User: The target is phosphoglycerate mutase from Alphaproteobacteria.

Target sequence: MDMMLEQRVIAGHPIFLVRHGQTEWNVAARCQGQLDSDLTERGRAQADQVGVILKRLMADIPEWRDKVRLVSSPLGRTQETTRIINRHLDLPVTLDARLAEVSFGDWEGMTRAEIEAANPWLADHGPHGWQFHAPNGERYAGVRDRLLAFVAEVDRPTIAISHGMSGRILRAHYAGLDQETACRLPVPQDRVFRLSRAGVEEVA

Starting nanobody, numbered sequentially along the chain: QVQLQESGGGLVQPGGSLRLSCAASGDIASILRIGWYRQSPGKQRELVATIFSNGDTGHVYSVKGRFTISRENAKNAWYLQMNSLKPEDTGVYYCHATLRRKPSSWGQGTQVTVSS

In silico complex, binder last:
């Protein structure tokens, strides 16, 4: 009994998780973390597409129309993504720092090649999860804990605008996946993930 | 093999400006990135702005439009121009260098206090 209760921090209402649109640093393959870079034109189009998807979902879910919350990470790229999405939804927006991206500390803004130049051992690390070695960065469990604190406060259907790695961590929690598997999850910028007791499903 | 010395901190009123300087000596060619970090009271040190060897820069959202990071090649110095300062900008500001094939280097820090 206690093990089952400890394993289930799941909101009683669905969370519709969204990653911000493509940014200049996504194109440049720079590790973003909590530093800010602007959305590209493609990133703005991706945000608009997500807005269309979410408007359609609102039409199909009665509690969505009356009770839905729109919550965004406070980072610049997520706020701009939210602004574009909200052209379709016209909802009040709440900012929540618990939805912010993983801080990558000393490695923020650097490409993997630049980081490898400073840290040659990284050349032997695979392509996933290496960011959690960043000095002065956040660790997986710490980010998971702040995301779950957000989840514990969800009291209605909620649209959550967040990031790539933070999104992986939250989706992995809902899907019962470990850290290694979480770091391999795809992070599309034009899709919505529904998180619920049924697990994780991509909404087309 | 790279030493960093910050200067330019101090007490300033809200809305005021400061320019922090970071002078580097030693193996300058090994520097891949300079970052300015801030440690606010009771918080962990956070990266605020960065400049890369190619001149590209990055900032956290909270300082966008207020802080500018730059370099003066002739002096091997980097600057953080801080305008429109707010009480939440109070903290110790550190210069940090990411180095090729070497441990990174930190300056000793300079205090910035924004209060009336």
């Amino acid at each position: 009994m206690d093990m089952m209760l400890e394993q289930r921090v799941i909101a009683g209402h669905p969370i519709f998780l969204v990653r911000h649109g493509q940014t200049e640093w996504n194109v440049a393959a720079r590790c973003q973390g909590q530093l800010d870079s602007d959305l590209t034109e493609r990133g703005r189009a991706q945000a608009d597409q997500v807005g269309v998807i979410l408007k359609r979902l609102m039409a199909d879910i009665p509690e969505w129309r009356d009770k839905v919350r729109l919550v965004s990470s406070p980072l610049g790229r997520t706020q701009e993504t939210t602004r574009i999405i909200n052209r379709h939804l016209d909802l009040p927006v709440t900012l929540d720092a618990r939805l912010a991206e993983v801080s990558f500390g000393d490695w923020e803004g650097m490409t993997r090649a630049e980081i490898e130049a400073a840290n040659p051992w990284l050349a032997d690390h695979g392509p996933h999860g290496w960011q959690f070695h960043a000095p002065n960065g956040e660790r997986y469990a710490g980010v998971r804990d702040r995301l779950l604190a957000f989840v514990a406060e969800v009291d209605r259907p909620t649209i959550a605008i967040s990031h790539g790695m933070s999104g992986r961590i939250l989706r992995a929690h809902y899907a019962g996946l470990d850290q290694e598997t979480a770091c391999r999850l795809p992070v599309p910028q034009d899709r919505v993930f529904r998180l619920s007791r049924a697990g994780v499903e991509e909404v087309a | 093999q790279v030493q960093l010395q910050e200067s330019g901190g101090g007490l300033v009123q809200p809305g005021g400006s400061l320019r922090l300087s970071c002078a580097a000596s030693g193996d300058i060619a090994s520097i891949l990135r300079i970052g300015w970090y801030r440690q606010s009271p009771g918080k962990q040190r956070e990266l605020v702005a960065t400049i890369f060897s190619n001149g590209d820069t990055g900032h956290v959202y909270s300082v966008k439009g207020r802080f500018t990071i730059s370099r003066e090649n002739a002096k091997n110095a980097w600057y953080l121009q801080m305008n429109s300062l707010k009480p939440e900008d109070t903290g110790v500001y550190y210069c940090h260098a990411t180095l090729r094939r070497k441990p990174s280097s930190w300056g000793q820090g300079t205090q910035v206090t924004v209060s009336s």

Advisor: All structures and changes in binding described here are computed predictions, not measurements.

User: What consequence does the replacement L99R have for binding?

Advisor: Essentially none; predicted binding is about the same. In the binder's CDR3, leucine only grazes the target's A118, and arginine does likewise. The new charge finds no partner, and the starting design remains the parent.

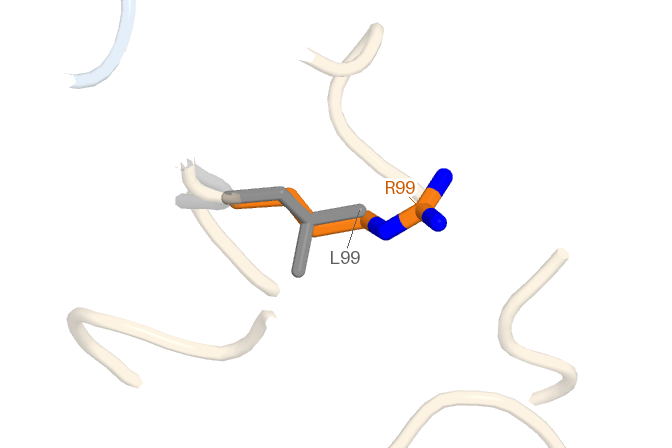
L99R, with no target residue near enough to draw; close-ups show the old side chain in gray, the new one in orange and target residues in blue. The close-ups each come from a single predicted structure, whose polar contacts are dashed; the discussion ignores those that don't recur across predictions.

User: What is the impact of R101A on binding strength?

Advisor: Predicted binding strength increases. This CDR3 residue makes a backbone-to-backbone hydrogen bond with the target's A117, which needs no long side chain. Alanine keeps that bond and also rests against the target's P120, so a small nonpolar group seems to suit this helical patch. R101A joins the parent.

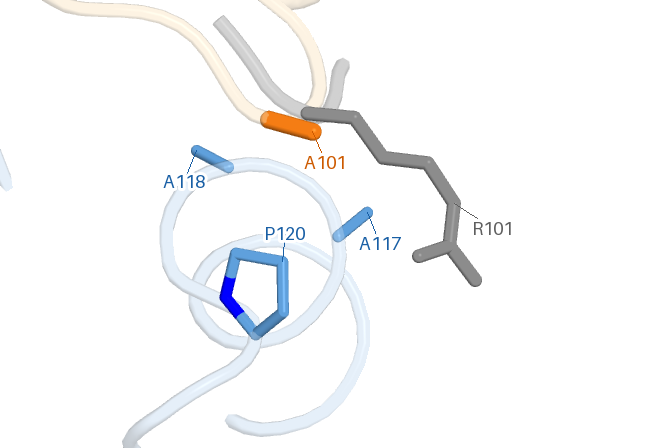
R101A with the target's A117, A118 and P120.

User: Is binding gained or reduced with R33H?

Advisor: Greatly reduced, according to the prediction. The binder's R33, in CDR1, hydrogen-bonds to the backbone of the target's D106 and E108 and lies against D106 and M110. With histidine, the complex cannot be modelled reliably. The shorter, mostly neutral ring probably cannot match arginine's reach or its array of hydrogen-bond donors. R33 stays.

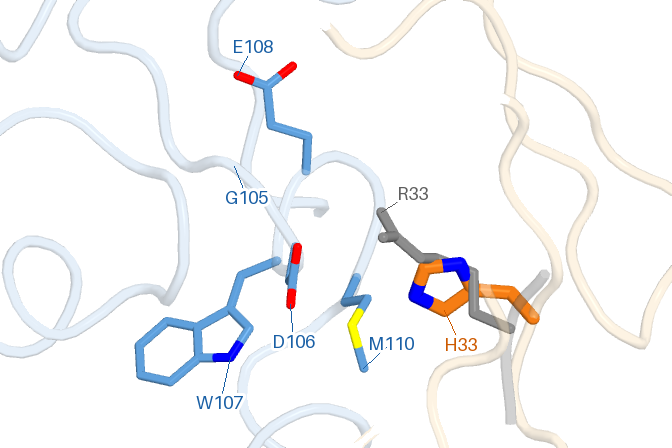
R33H with the target's G105, D106, W107, E108 and M110.

User: How would you characterise the outcome of S104H?

Advisor: Predicted binding is impaired. Serine and histidine alike only brush the target's D106 from CDR3, but elsewhere the binder's L32 loses contact with the target's A118, and its A101 with P120. The larger side chain may shift the binder away from that helical patch. The parent keeps S104.

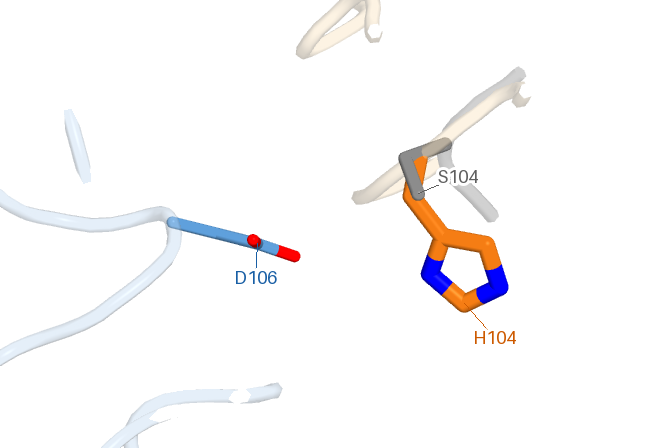
S104H with the target's D106.

User: Could T50Y give the binder a tighter hold on the target?

Advisor: No, a much looser hold is predicted. The CDR2 threonine sits at the edge of contact with the target's L35 and E108, while the tyrosine variant has no trustworthy bound structure. A large aromatic ring probably needs more room than this site offers, and it is not kept.

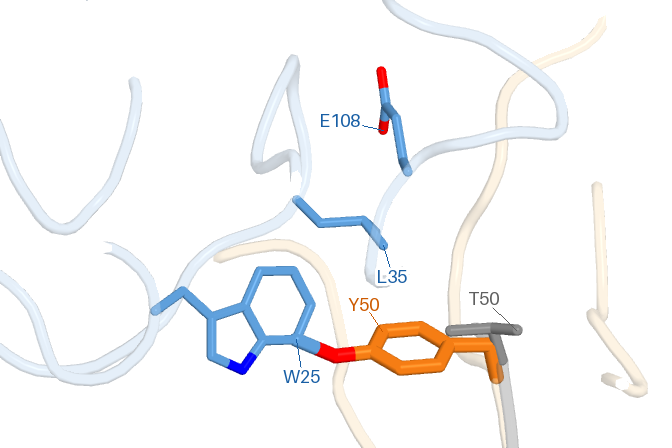
T50Y with the target's W25, L35 and E108.

User: What does G58Y do to binding?

Advisor: Binding becomes far weaker in the prediction. The CDR2 glycine lightly touches the target's W25 and L35, and its binder neighbor H59 forms a backbone hydrogen bond with the target's D36. Tyrosine yields no dependable placement of the binder, perhaps because the two backbones approach too closely to admit it. The replacement is dropped.

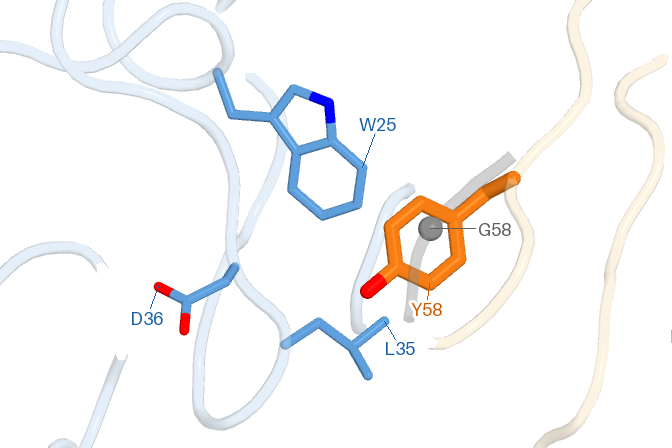
G58Y with the target's W25, L35 and D36.

User: How does G58E affect binding strength?

Advisor: Predicted strength decreases sharply. The glycine's light contact with the target's W25 and L35 again gives way to a complex too uncertain to interpret. Since an aromatic and an acidic side chain both fare badly, the site probably needs glycine's small size or its backbone flexibility. G58 stays.

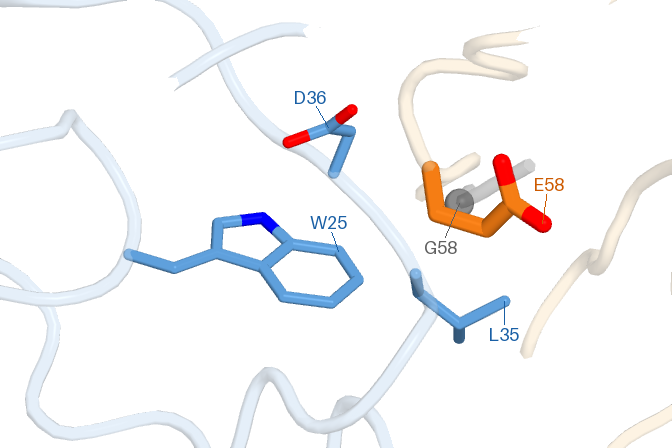
G58E with the target's W25, L35 and D36.

User: Does L32I gain or lose binding?

Advisor: Neither; computed binding hardly changes. In CDR1, leucine nestles against the target's A117 and A118, and isoleucine does the same. Their equal size and similar hydrophobicity likely make them interchangeable here. The parent retains leucine.

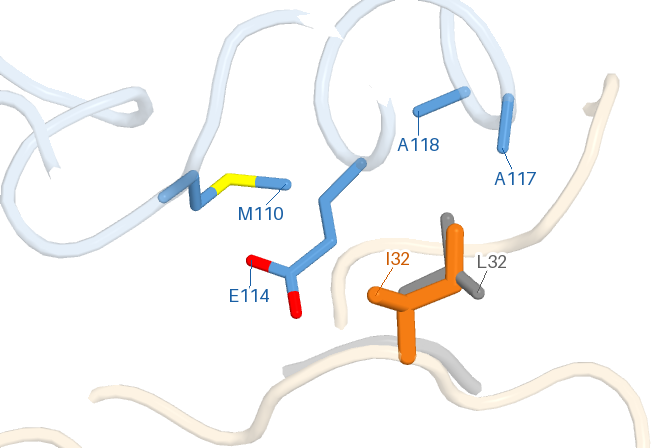
L32I with the target's M110, E114, A117 and A118.

User: What is the outcome of L99R now that the parent carries R101A?

Advisor: Predicted binding is again about unchanged. Either side chain merely skims the target's A118, which suggests that position 99 contributes little in either background. The parent stays as it is.

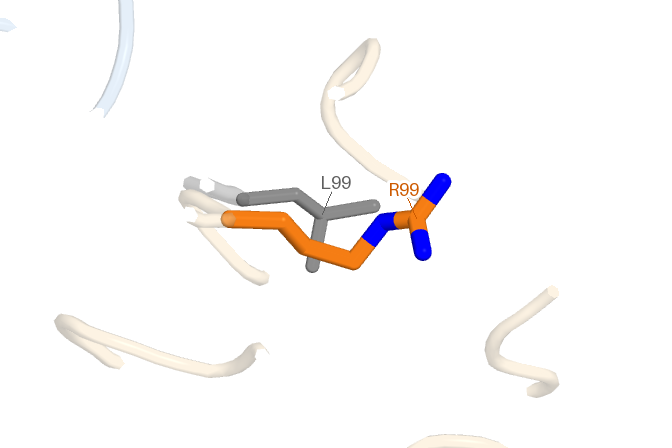
L99R, with no target residue close enough to be shown.

User: Could T50V tighten the hold?

Advisor: Yes, the modelled hold is tighter. Threonine only just reaches the target's L35 and E108, whereas valine fits against L35. The binder's R33 also gains a hydrogen bond to the backbone of the target's G105. Swapping a hydroxyl for a methyl plausibly gives L35 a better hydrophobic partner without the bulk of tyrosine. T50V is carried forward.

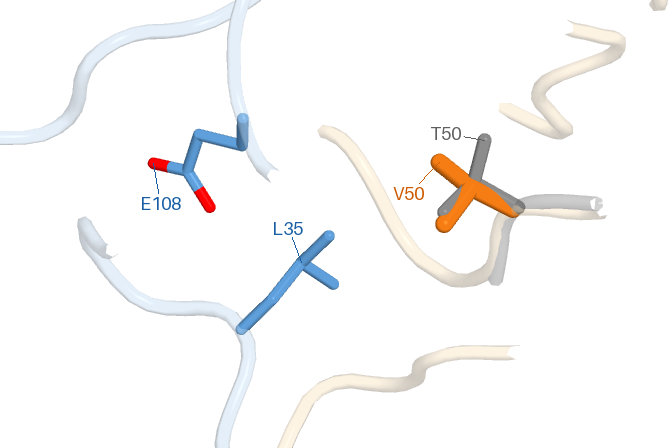
T50V with the target's L35 and E108.

User: What follows for binding from F52T?

Advisor: Binding is predicted to become stronger. The CDR2 phenylalanine lies against the target's G109 and M110, while threonine makes only faint contact with R30, G109 and E114.

The gains appear elsewhere: the binder's D56 settles against the target's R30 and forms a salt bridge with it, and the binder's Y61 reaches the target's Q79. The binder's Y37 does lose a hydrogen bond to the backbone of the target's D106. Removing the ring may let the binder sit in a way that favors the new charge pair. F52T enters the parent.

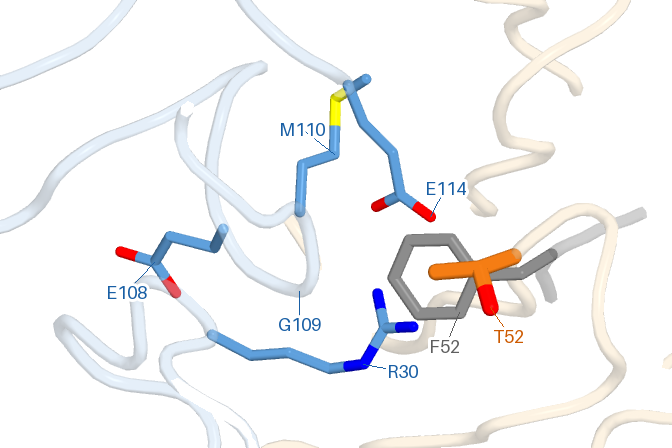
F52T with the target's R30, E108, G109, M110 and E114.

User: What impact does R33N have on binding strength?

Advisor: It falls steeply in the prediction. Asparagine still touches the target's M110, but loses arginine's hydrogen bonds to the backbone of G105, D106 and E108, along with its packing against D106. New hydrogen bonds from the binder's Y37 and H96 to the target's D106 do not make up for this. As with histidine, the side chain appears too short to anchor this loop, so R33 remains.

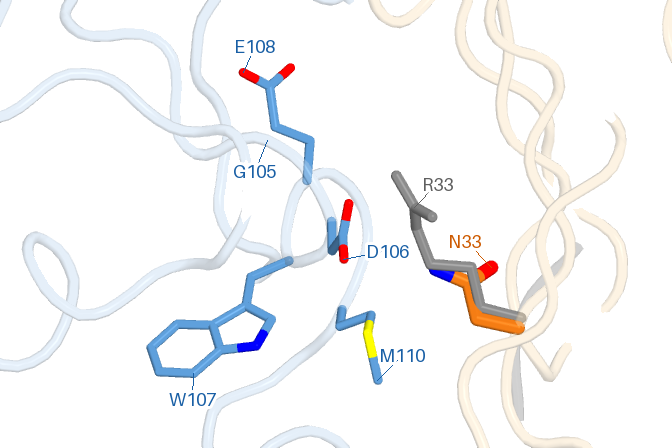
R33N with the target's G105, D106, W107, E108 and M110.

User: Is binding gained or reduced with L32Y?

Advisor: Predicted binding is heavily reduced. In the current parent, leucine contacts the target's M110, A117 and A118. Tyrosine lies against E114 and A117 instead, giving up M110 and A118, although the binder's Y37 engages the target's D106 more closely. The ring seems too large for the nonpolar niche that leucine fills, and it is not adopted.

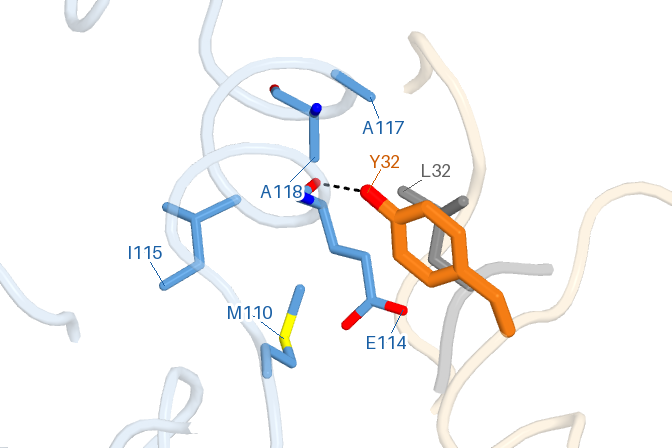
L32Y with the target's M110, E114, I115, A117 and A118.

User: How would you describe the binding outcome of T52H?

Advisor: Computed binding is severely impaired. Threonine is only loosely in touch with the target's R30, G109 and E114, whereas histidine presses against both R30 and E114 and hydrogen-bonds to them. Those additions do not explain the decline. One clue is that the binder's D56 no longer packs against R30, so a ring here, like the original phenylalanine, may hinder that pairing. T52 stays.

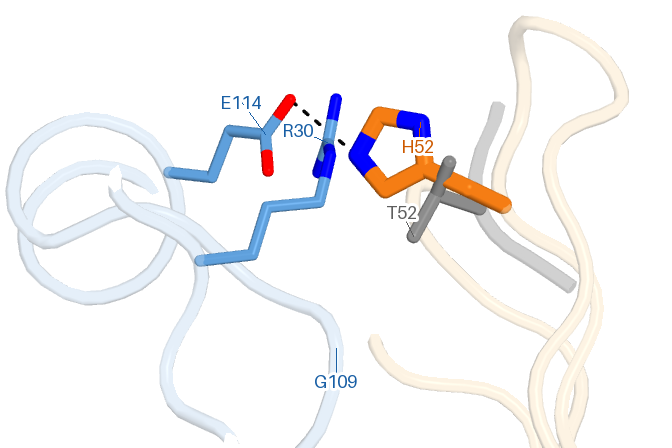
T52H with the target's R30, G109 and E114.

User: Could N54D give a firmer grip?

Advisor: No, the predicted grip stays similar. The CDR2 asparagine hydrogen-bonds to the target's R30. Aspartate turns this into a salt bridge but also brings a negative charge near the target's E114, so attraction and repulsion may roughly cancel. The parent keeps N54.

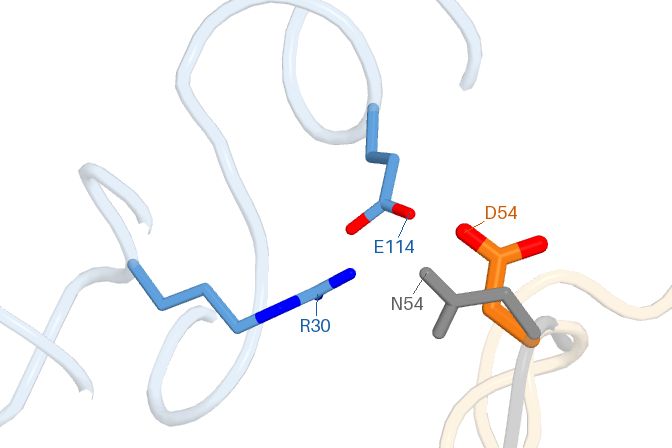
N54D with the target's R30 and E114.

User: What consequence does L32V have for binding?

Advisor: Binding is expected to become weaker. Leucine sits snugly against the target's M110, A117 and A118, but valine only grazes M110 and A118. A new hydrogen bond between the binder's H96 and the target's D106 does not compensate. Valine appears too short for a site that accepts isoleucine and is crowded by tyrosine, so L32 stays.

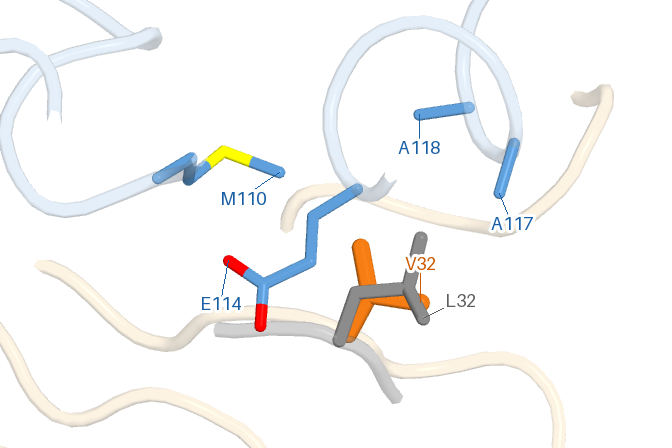
L32V with the target's M110, E114, A117 and A118.

User: Which design is best overall?

Advisor: The one combining R101A, T50V and F52T. It is predicted to bind far better than the starting nanobody, and its interface is modelled with confidence.

Final sequence: QVQLQESGGGLVQPGGSLRLSCAASGDIASILRIGWYRQSPGKQRELVAVITSNGDTGHVYSVKGRFTISRENAKNAWYLQMNSLKPEDTGVYYCHATLRAKPSSWGQGTQVTVSS

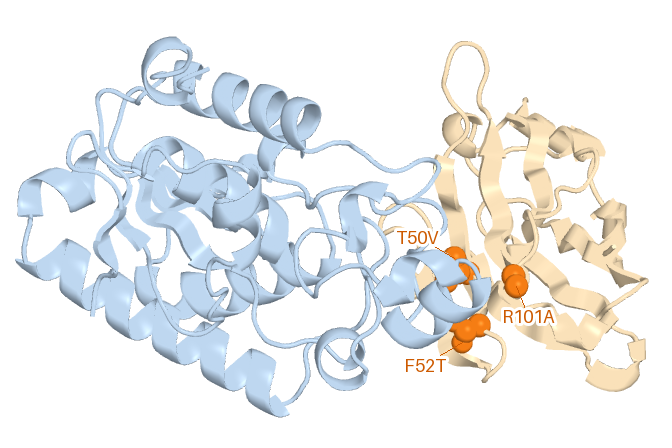
The whole final complex, with the target in pale blue, the binder in pale orange and the side chains that differ from the start as orange spheres.

User: What does this target want from a binder?

Advisor: The predictions favor arginine at binder position 33, long enough to hydrogen-bond to the backbone of the target's G105, D106 and E108 while lying against M110. Beside it, position 32 suits a leucine-sized aliphatic side chain facing the target's M110, A117 and A118. Alanine at binder position 101 keeps the backbone bond to A117 and adds contact with P120.

In CDR2, they favor valine at 50 against the target's L35, glycine at 58, and a small residue such as threonine at 52, which appears to let the binder's D56 pair with the target's R30. Position 54 takes asparagine or aspartate about equally, and in CDR3, position 99 accepts leucine or arginine.

Other modelled contacts are untested by replacement: the binder's Y37 and H96 with the target's D106, L47 with L35 and E108, H59 with D36, Y61 with G76 and Q79, K64 with D38, T98 with M110, and R100 with A117.

The predictions argue against shortening R33, making position 32 smaller or bulkier, giving 58 a large side chain, or placing rings at 50, 52 or 104. Compact side chains that preserve the surrounding contacts are favored over extra hydrogen bonds that come at the cost of fit.